# Fitting a helical minibinder to GldH

An arginine in one of the target's loops stands out at this site: the starting binder meets it with side-chain and backbone hydrogen bonds and lays an aromatic ring against it. The target is gliding motility lipoprotein GldH from a Bacteroidota bacterium, and the binder is a 94-residue miniprotein.

Target sequence: MAAKTSALLCLICWACSSPGQRLLEKRFEREEWIFPDTVWGEWKLESPLPCQDLQLQIDLSEAYPWRNLYVQLLVYPPEGPVQSSRLQLVFTDSLGNWYSENRKFRTFVARGVAFASAGRYRIGLLPYIRQDTVRGVRRVALYSRPCTPE

Starting binder: GKTTEEVEINGKKFRYESDDPRKVEIFKFGVDEFKKLLKKKKLNPNDIEFEEELNKIFLKVEKYTNKKFPDLDDESFAELLDAIISVAIGALSN

Here is the predicted structure of the unmutated complex.
């Protein structure tokens, strides 16, 4: 079996991933994500994909001090307008209880997304915070998988 | 009431309004920096140079906001960056 389209972004075994195609990933060895540095990925599509669910993954350390994080999702298609979406990632309930005890969060941030054109896409995540550095972030990643039936 | 800023770039009109006049002032600052950029360079929103230039504007907006309105909340700042990038993308889209 060959993982032909996925070879552009990942050299690791594709069949082992349940979240789908990895569009971007950054591991922060110092746990620092510096504003306004965008985490970028490129995705070359051989054909359109009519329905995809996008999952954002973020791994935090105990040093992360906030209950949420605002990020901008940027999609630069090969044709047509650039798309920009503001996302709020929420890590705790209103009482400050963390939704994930190991501080690894896996959240669908868009469902039913069409990648309507074949070609080269650039996809980015930009942290929106007024401090220059978001600390306590170990990893961010974005994945795309075919839509699941509801 | 609400304060409104309307701008025109490349023959397209964009509008921002808010009950917080600080947000309108920050929006205007960011758009004015983008207008200055367009007088110096032709940009394609699909080129990496566009993102590099926008990041420079974002740093200027951050410094302006921190100096003039240091008590502005993070959600408002994120909203303003989203508004500014939306104008920049919209102004350069066909």
């Amino acid at each position: 079996m060959a993982a032909k389209t996925s070879a552009l972004l990942c050299l690791i075994c594709w069949a082992c991933s349940s979240p789908g195609q990895r569009l971007l990933e950054k591991r922060f060895e110092r746990e620092e994500w510096i504003f306004p540095d965008t985490v970028w990925g490129e995705w070359k599509l051989e054909s359109p994909l009519p329905c995809q669910d996008l999952q954002l993954q973020i791994d935090l350390s105990e040093a992360y001090p906030w209950r949420n994080l605002y990020v901008q999702l940027l999609v630069y298609p090969p044709e047509g307008p650039v798309q920009s979406s503001r996302l709020q990632l929420v890590f705790t309930d209103s009482l400050g209880n963390w939704y994930s005890e190991n501080r690894k969060f896996r959240t669908f941030v868009a469902r039913g997304v069409a990648f309507a054109s074949a070609g080269r896409y650039r996809i980015g995540l930009l942290p929106y915070i007024r401090q220059d550095t978001v600390r306590g972030v170990r990893r961010v990643a974005l994945y795309s998988r075919p839509c699941t039936p509801e | 009431g609400k304060t409104t800023e309307e701008v025109e770039i490349n023959g397209k009109k964009f509008r921002y309004e808010s009950d917080d006049p600080r947000k309108v002032e920050i929006f205007k600052f960011g758009v004015d920096e983008f207008k200055k950029l367009l007088k110096k360079k032709k940009l394609n929103p699909n080129d990496i140079e566009f993102e590099e230039e926008l990041n420079k504007i974002f740093l200027k907006v951050e410094k302006y906001t921190n100096k003039k309105f240091p008590d502005l909340d993070d959600e408002s700042f994120a909203e303003l960056l989203d508004a500014i990038i939306s104008v920049a993308i919209g102004a350069l889209s066909n």

The structures and outcomes are all computed rather than measured, with each change in binding reflecting how a structure prediction model rates that variant's interface.

At the start, binder helix 2 runs past the target's W40, P36 and F35 to that arginine, R130. Helix 3 covers the target's Y128 and strand residues Y70, Q72 and L74. Each mutant is made from the best design so far, the working design, and compared with it.

## Polar positions along helix 3

The binder swap S86Q leaves predicted binding about the same. The serine has no steady partner, while glutamine reaches the backbone of the target's S84 with a hydrogen bond, and binder F50 picks up contact with target Y76. A hydrogen bond can simply replace one to water, which may be why nothing is gained. Serine stays.

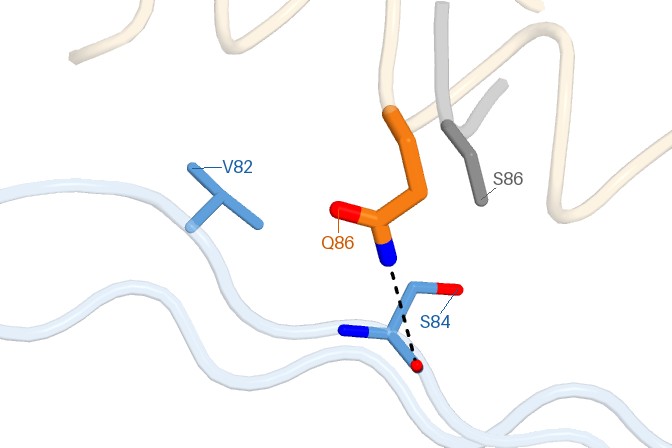
S86Q near target V82 and S84, with the old side chain in gray, the new one in orange and target residues in blue. These views use one predicted model apiece and draw its polar contacts as dashes; some don't hold up in repeat predictions, and the text doesn't count them.

D74E, at the other end of the helix, scores below the working design. The aspartate only grazes target R130, and with the longer glutamate the binder can no longer be placed with confidence. The contacts offer no explanation, and the swap is dropped.

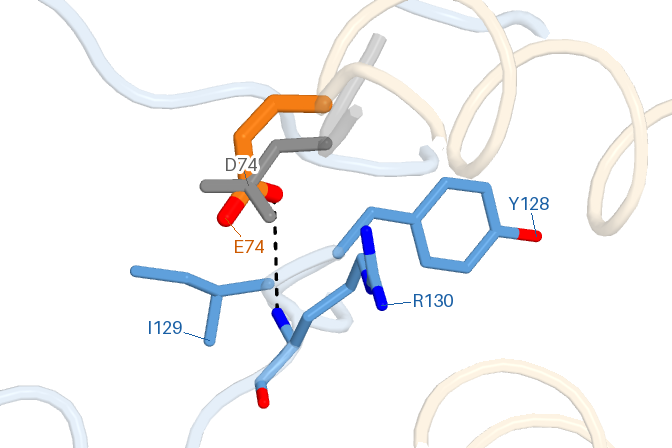
D74E beside target Y128, I129 and R130.

## Helix 2 and the arginine loop

E62Q is predicted to strengthen binding greatly. The binder's glutamate rests on target F35 but holds its negative charge close to that of target D132. Glutamine keeps the F35 contact, adds one with R130 and hydrogen bonds to the backbone of I129 and Q131. The likely benefit is that an amide removes the repulsion and can donate hydrogen bonds, which a carboxylate cannot.

Contacts also shift elsewhere: binder E51 and N55 gain hydrogen bonds to target T38, while binder F58 and F77 lose touch with target L126 and F35, respectively. This mutant becomes the working design.

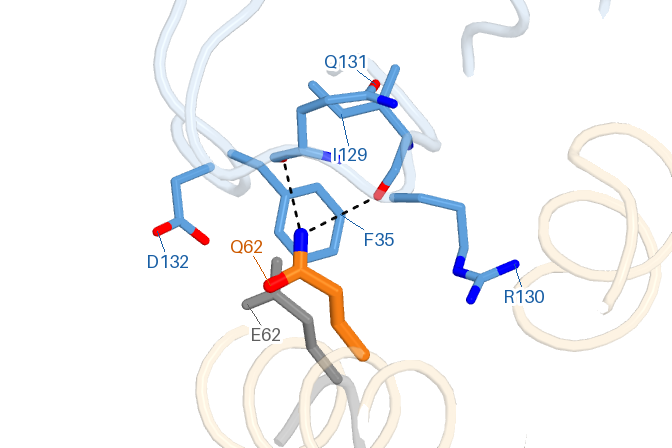
E62Q with target F35 and the loop from I129 to D132.

## Helix 3 against the aromatic patch

With F77Y, the modelled interaction gets weaker. The binder's phenylalanine lies against target Y128, I129 and R130. Tyrosine keeps I129 and R130 but loses Y128, although binder F58 regains target L126. The added hydroxyl finds no hydrogen bond on the target in this model and may nudge the ring out of place, so phenylalanine is kept.

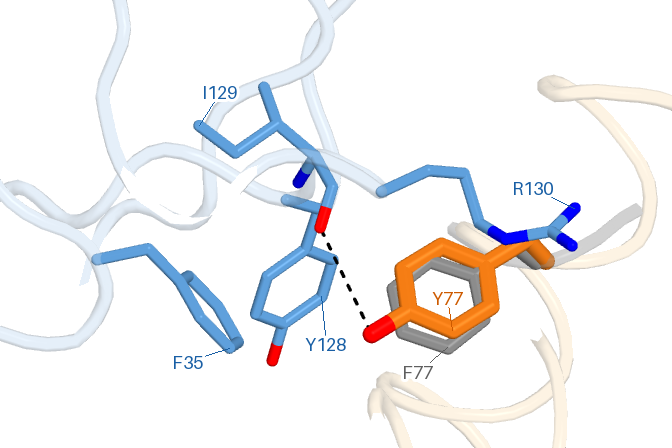
F77Y among target F35, Y128, I129 and R130.

Next door, A78L ranks far lower than the working design. The alanine's methyl group sits against target Y70 and Y128, and the leucine mutant gives no reliable bound arrangement. There is probably too little room by those rings for a larger side chain, however hydrophobic.

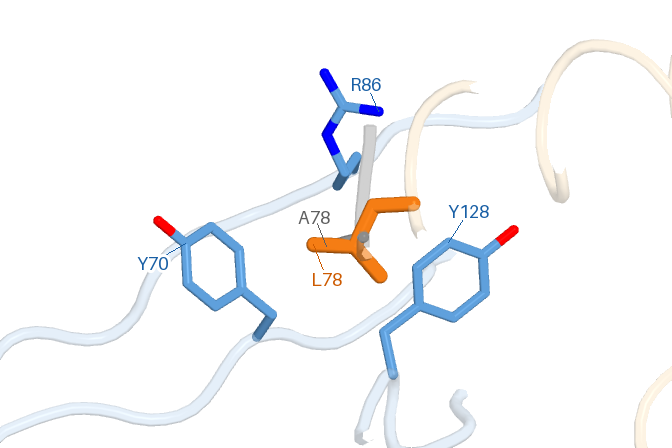
A78L with target Y70, R86 and Y128.

A helical turn further on, L81F makes a much poorer predicted binder. Leucine touches target F35 and Y128, whereas with phenylalanine the model cannot settle on a complex. Aromatic rings often pack well together, but this spot may not accommodate a wide, rigid one. Both A78 and L81 stay.

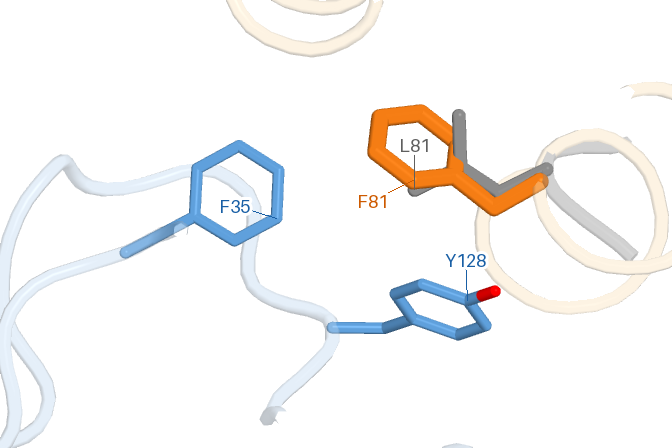
L81F next to target F35 and Y128.

## Charge beside target D132

Q62R, on binder helix 2, is predicted to weaken binding. Like glutamine, arginine contacts target F35 and R130 and hydrogen bonds to the Q131 backbone, and it adds a salt bridge with D132. However, the bond to the I129 backbone disappears, as does the one between binder N55 and target T38. The amide's fit to the loop seems to be worth more than a complementary charge, and Q62 remains.

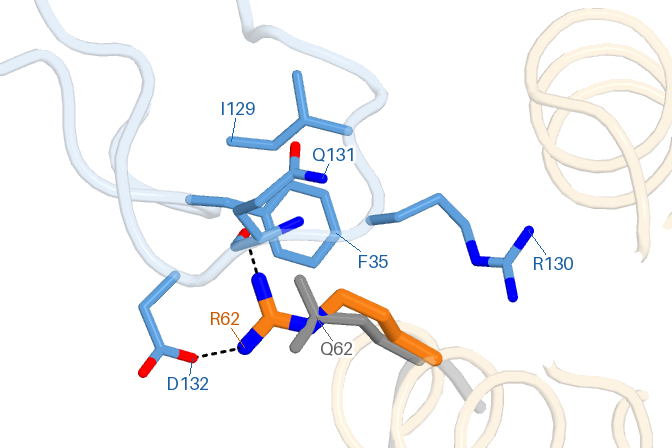
Q62R with target F35, I129, R130, Q131 and D132.

## The binder loop before helix 2

D47E scores above the working design and is carried forward. The aspartate has no consistent contact with the target, while glutamate just reaches its Y76 and R122. The extra methylene plausibly brings the negative charge closer to R122, though such light contact makes this a tentative explanation. Elsewhere, binder A78 loses its contact with target Y128.

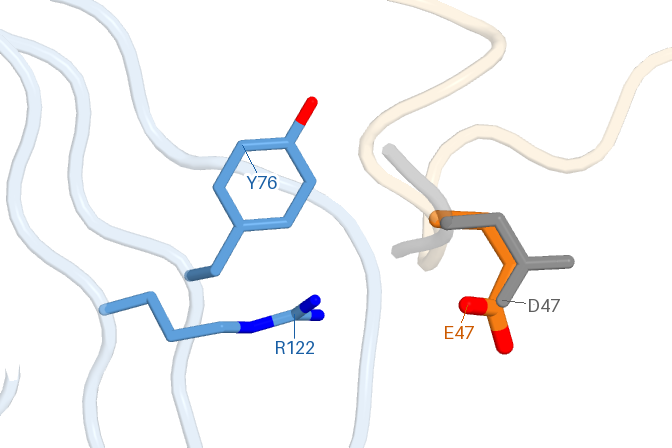
D47E near target Y76 and R122.

The neighbouring swap N46V makes the modelled interaction much weaker and is discarded. The binder's asparagine rests against target G80 while its backbone hydrogen bonds to R122. Valine loses these contacts and only brushes Y76, V82 and R122. Asparagine can adopt backbone shapes that are difficult for a β-branched residue, so valine may distort the loop. New packing by binder F58 on target F35 and binder A78 on target Y128 does not compensate.

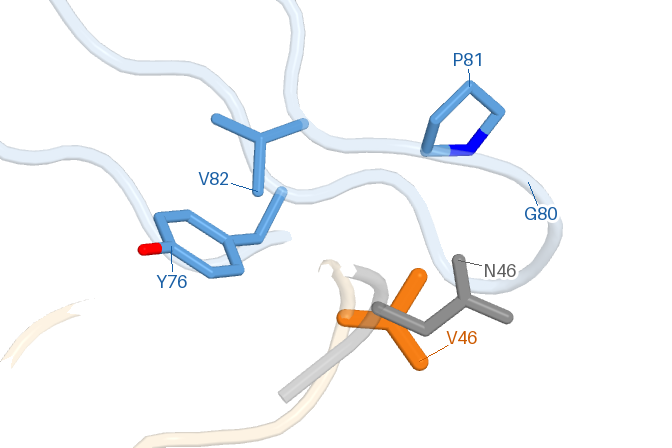
N46V with target Y76, G80, P81 and V82.

## Facing target F35 and Y128

Back on helix 3, L81K scores far below the working design. Lysine keeps leucine's contact with target Y128 but gives up F35. Helix 2 also shifts its contacts: binder N55 and F58 now touch F35, while Q62 leaves it and N55 loses its hydrogen bond to the backbone of target P36. Putting a charge with no acidic partner among these rings is probably costly.

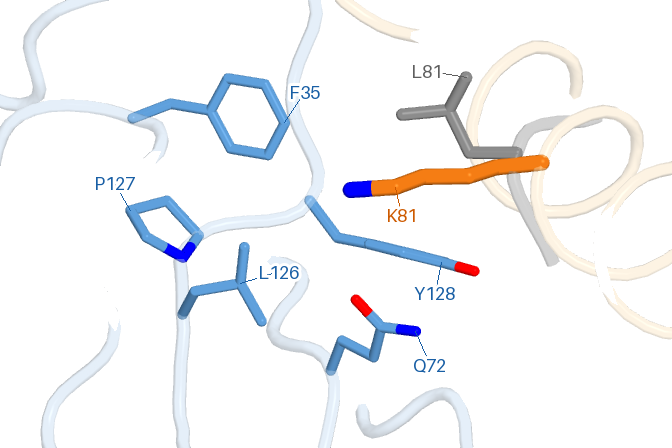
L81K with target F35, Q72, L126, P127 and Y128.

L81R is also predicted to weaken binding sharply. This time there is no trustworthy model of the complex to compare with leucine's contacts. Taken with phenylalanine and lysine, the result suggests that the spot needs both leucine's nonpolar character and its compact shape. The working design keeps L81.

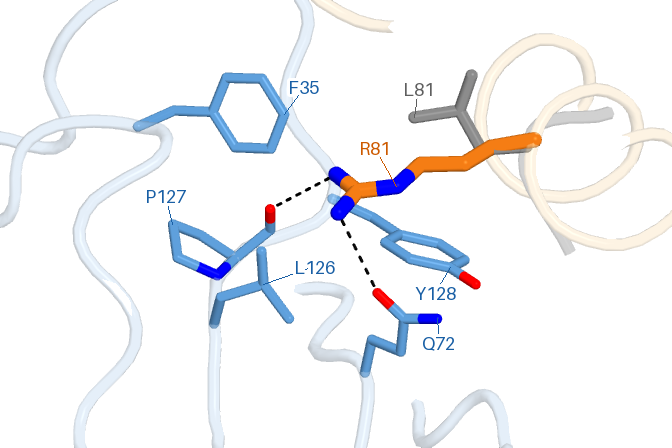
L81R alongside target F35, Q72, L126, P127 and Y128.

## Helix 2 over the strands

The E51Q mutant is a better predicted binder and becomes the working design. The binder's glutamate lies on target W40 and L74 and hydrogen bonds to T38. Glutamine keeps the packing without that bond, while binder F58 gains contact with target F35 and binder A78 with target Y128. A neutral amide is easier to strip of water than a carboxylate, which may outweigh the lost bond on this largely nonpolar surface.

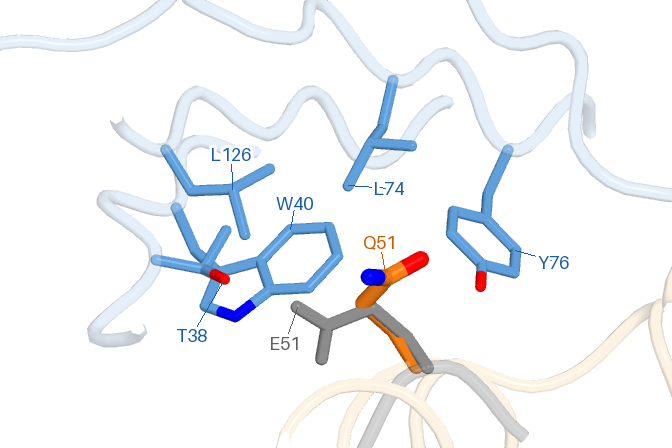
E51Q with target T38, W40, L74, Y76 and L126.

## Around target R130

Q62E, which restores the binder's starting residue, ranks lower. In the working design, glutamine hydrogen bonds to the backbone of target I129, R130 and Q131. Glutamate still touches F35 and R130 but loses those bonds and again sits near the like charge of D132. Binder L59 also loses target F35. The preference for glutamine holds with E47 and Q51 present, so it stays.

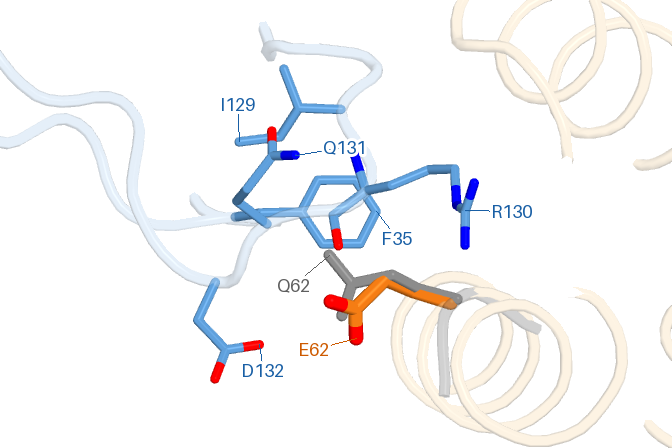
Q62E beside target F35 and residues I129 to D132.

F77Y, tried on this newer working design, scores about level with it and is not adopted. Tyrosine now keeps the phenylalanine's contacts with target Y128, I129 and R130 and adds a hydrogen bond to the I129 backbone, while binder T65 loses touch with R130. The same swap ranked lower before D47E and E51Q, so its effect appears to depend on the rest of the binder.

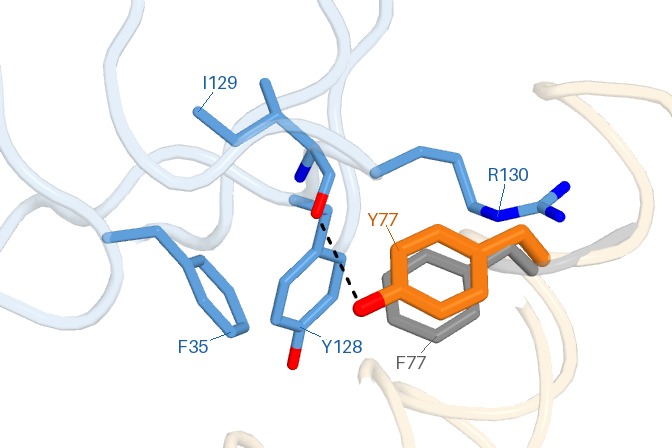
F77Y with target F35, Y128, I129 and R130.

Repeating D74E makes little difference to the modelled interaction. Where aspartate only skims target Y70 and R130, glutamate lies against R130 and hydrogen bonds to its backbone and to Q131. Meanwhile, the backbone of binder F69 loses its bond to R130, so the binder may be trading one hold on the loop for another. D74 is retained.

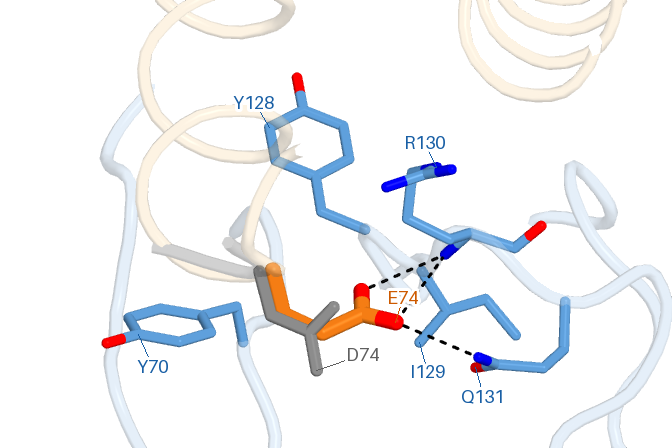
D74E near target Y70, Y128, I129, R130 and Q131.

## The interface as a whole

The best design overall carries D47E, E51Q and E62Q. It ranks far higher than the start, and its interface is predicted with confidence.

Final binder: GKTTEEVEINGKKFRYESDDPRKVEIFKFGVDEFKKLLKKKKLNPNEIEFQEELNKIFLKVQKYTNKKFPDLDDESFAELLDAIISVAIGALSN

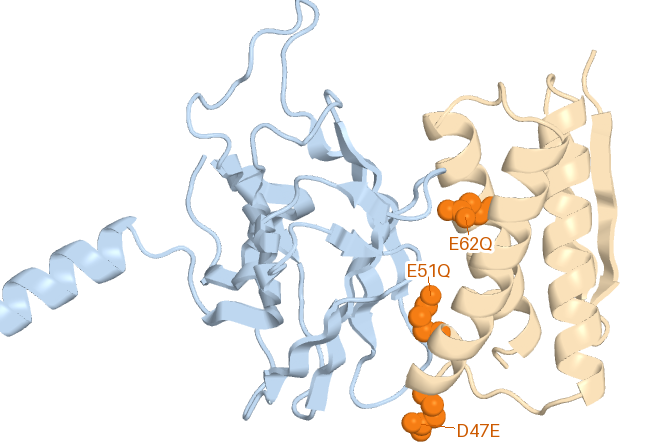
The final complex, with the target in pale blue, the binder in pale orange and the side chains changed by D47E, E51Q and E62Q as orange spheres.

The predictions favor a binder that hydrogen bonds to the target's R130 loop and covers the aromatic patch beside it. Binder Q62 engages the loop's backbone, while N66 and the backbone of F69, P70 and L72 hold R130. At position 62, a neutral amide ranks above both glutamate and arginine. Binder F58, F77, A78 and L81 cover the patch around target F35, Y70 and Y128. Among the residues tried, the preference is for a small alanine at 78 and leucine at 81, with phenylalanine sufficient at 77.

Toward the other end of the site, the predictions favor neutral glutamine at binder position 51 over target W40 and L74, asparagine at 46, and glutamate at 47, which forms a salt bridge with target R122 in the final model. They argue against an acid facing target D132, valine at binder position 46, extra bulk at 78, and an aromatic or positively charged side chain at 81. Extra hydrogen bonds from positions 74, 77 and 86 bring no predicted gain, so a new contact is best judged together with whatever it displaces.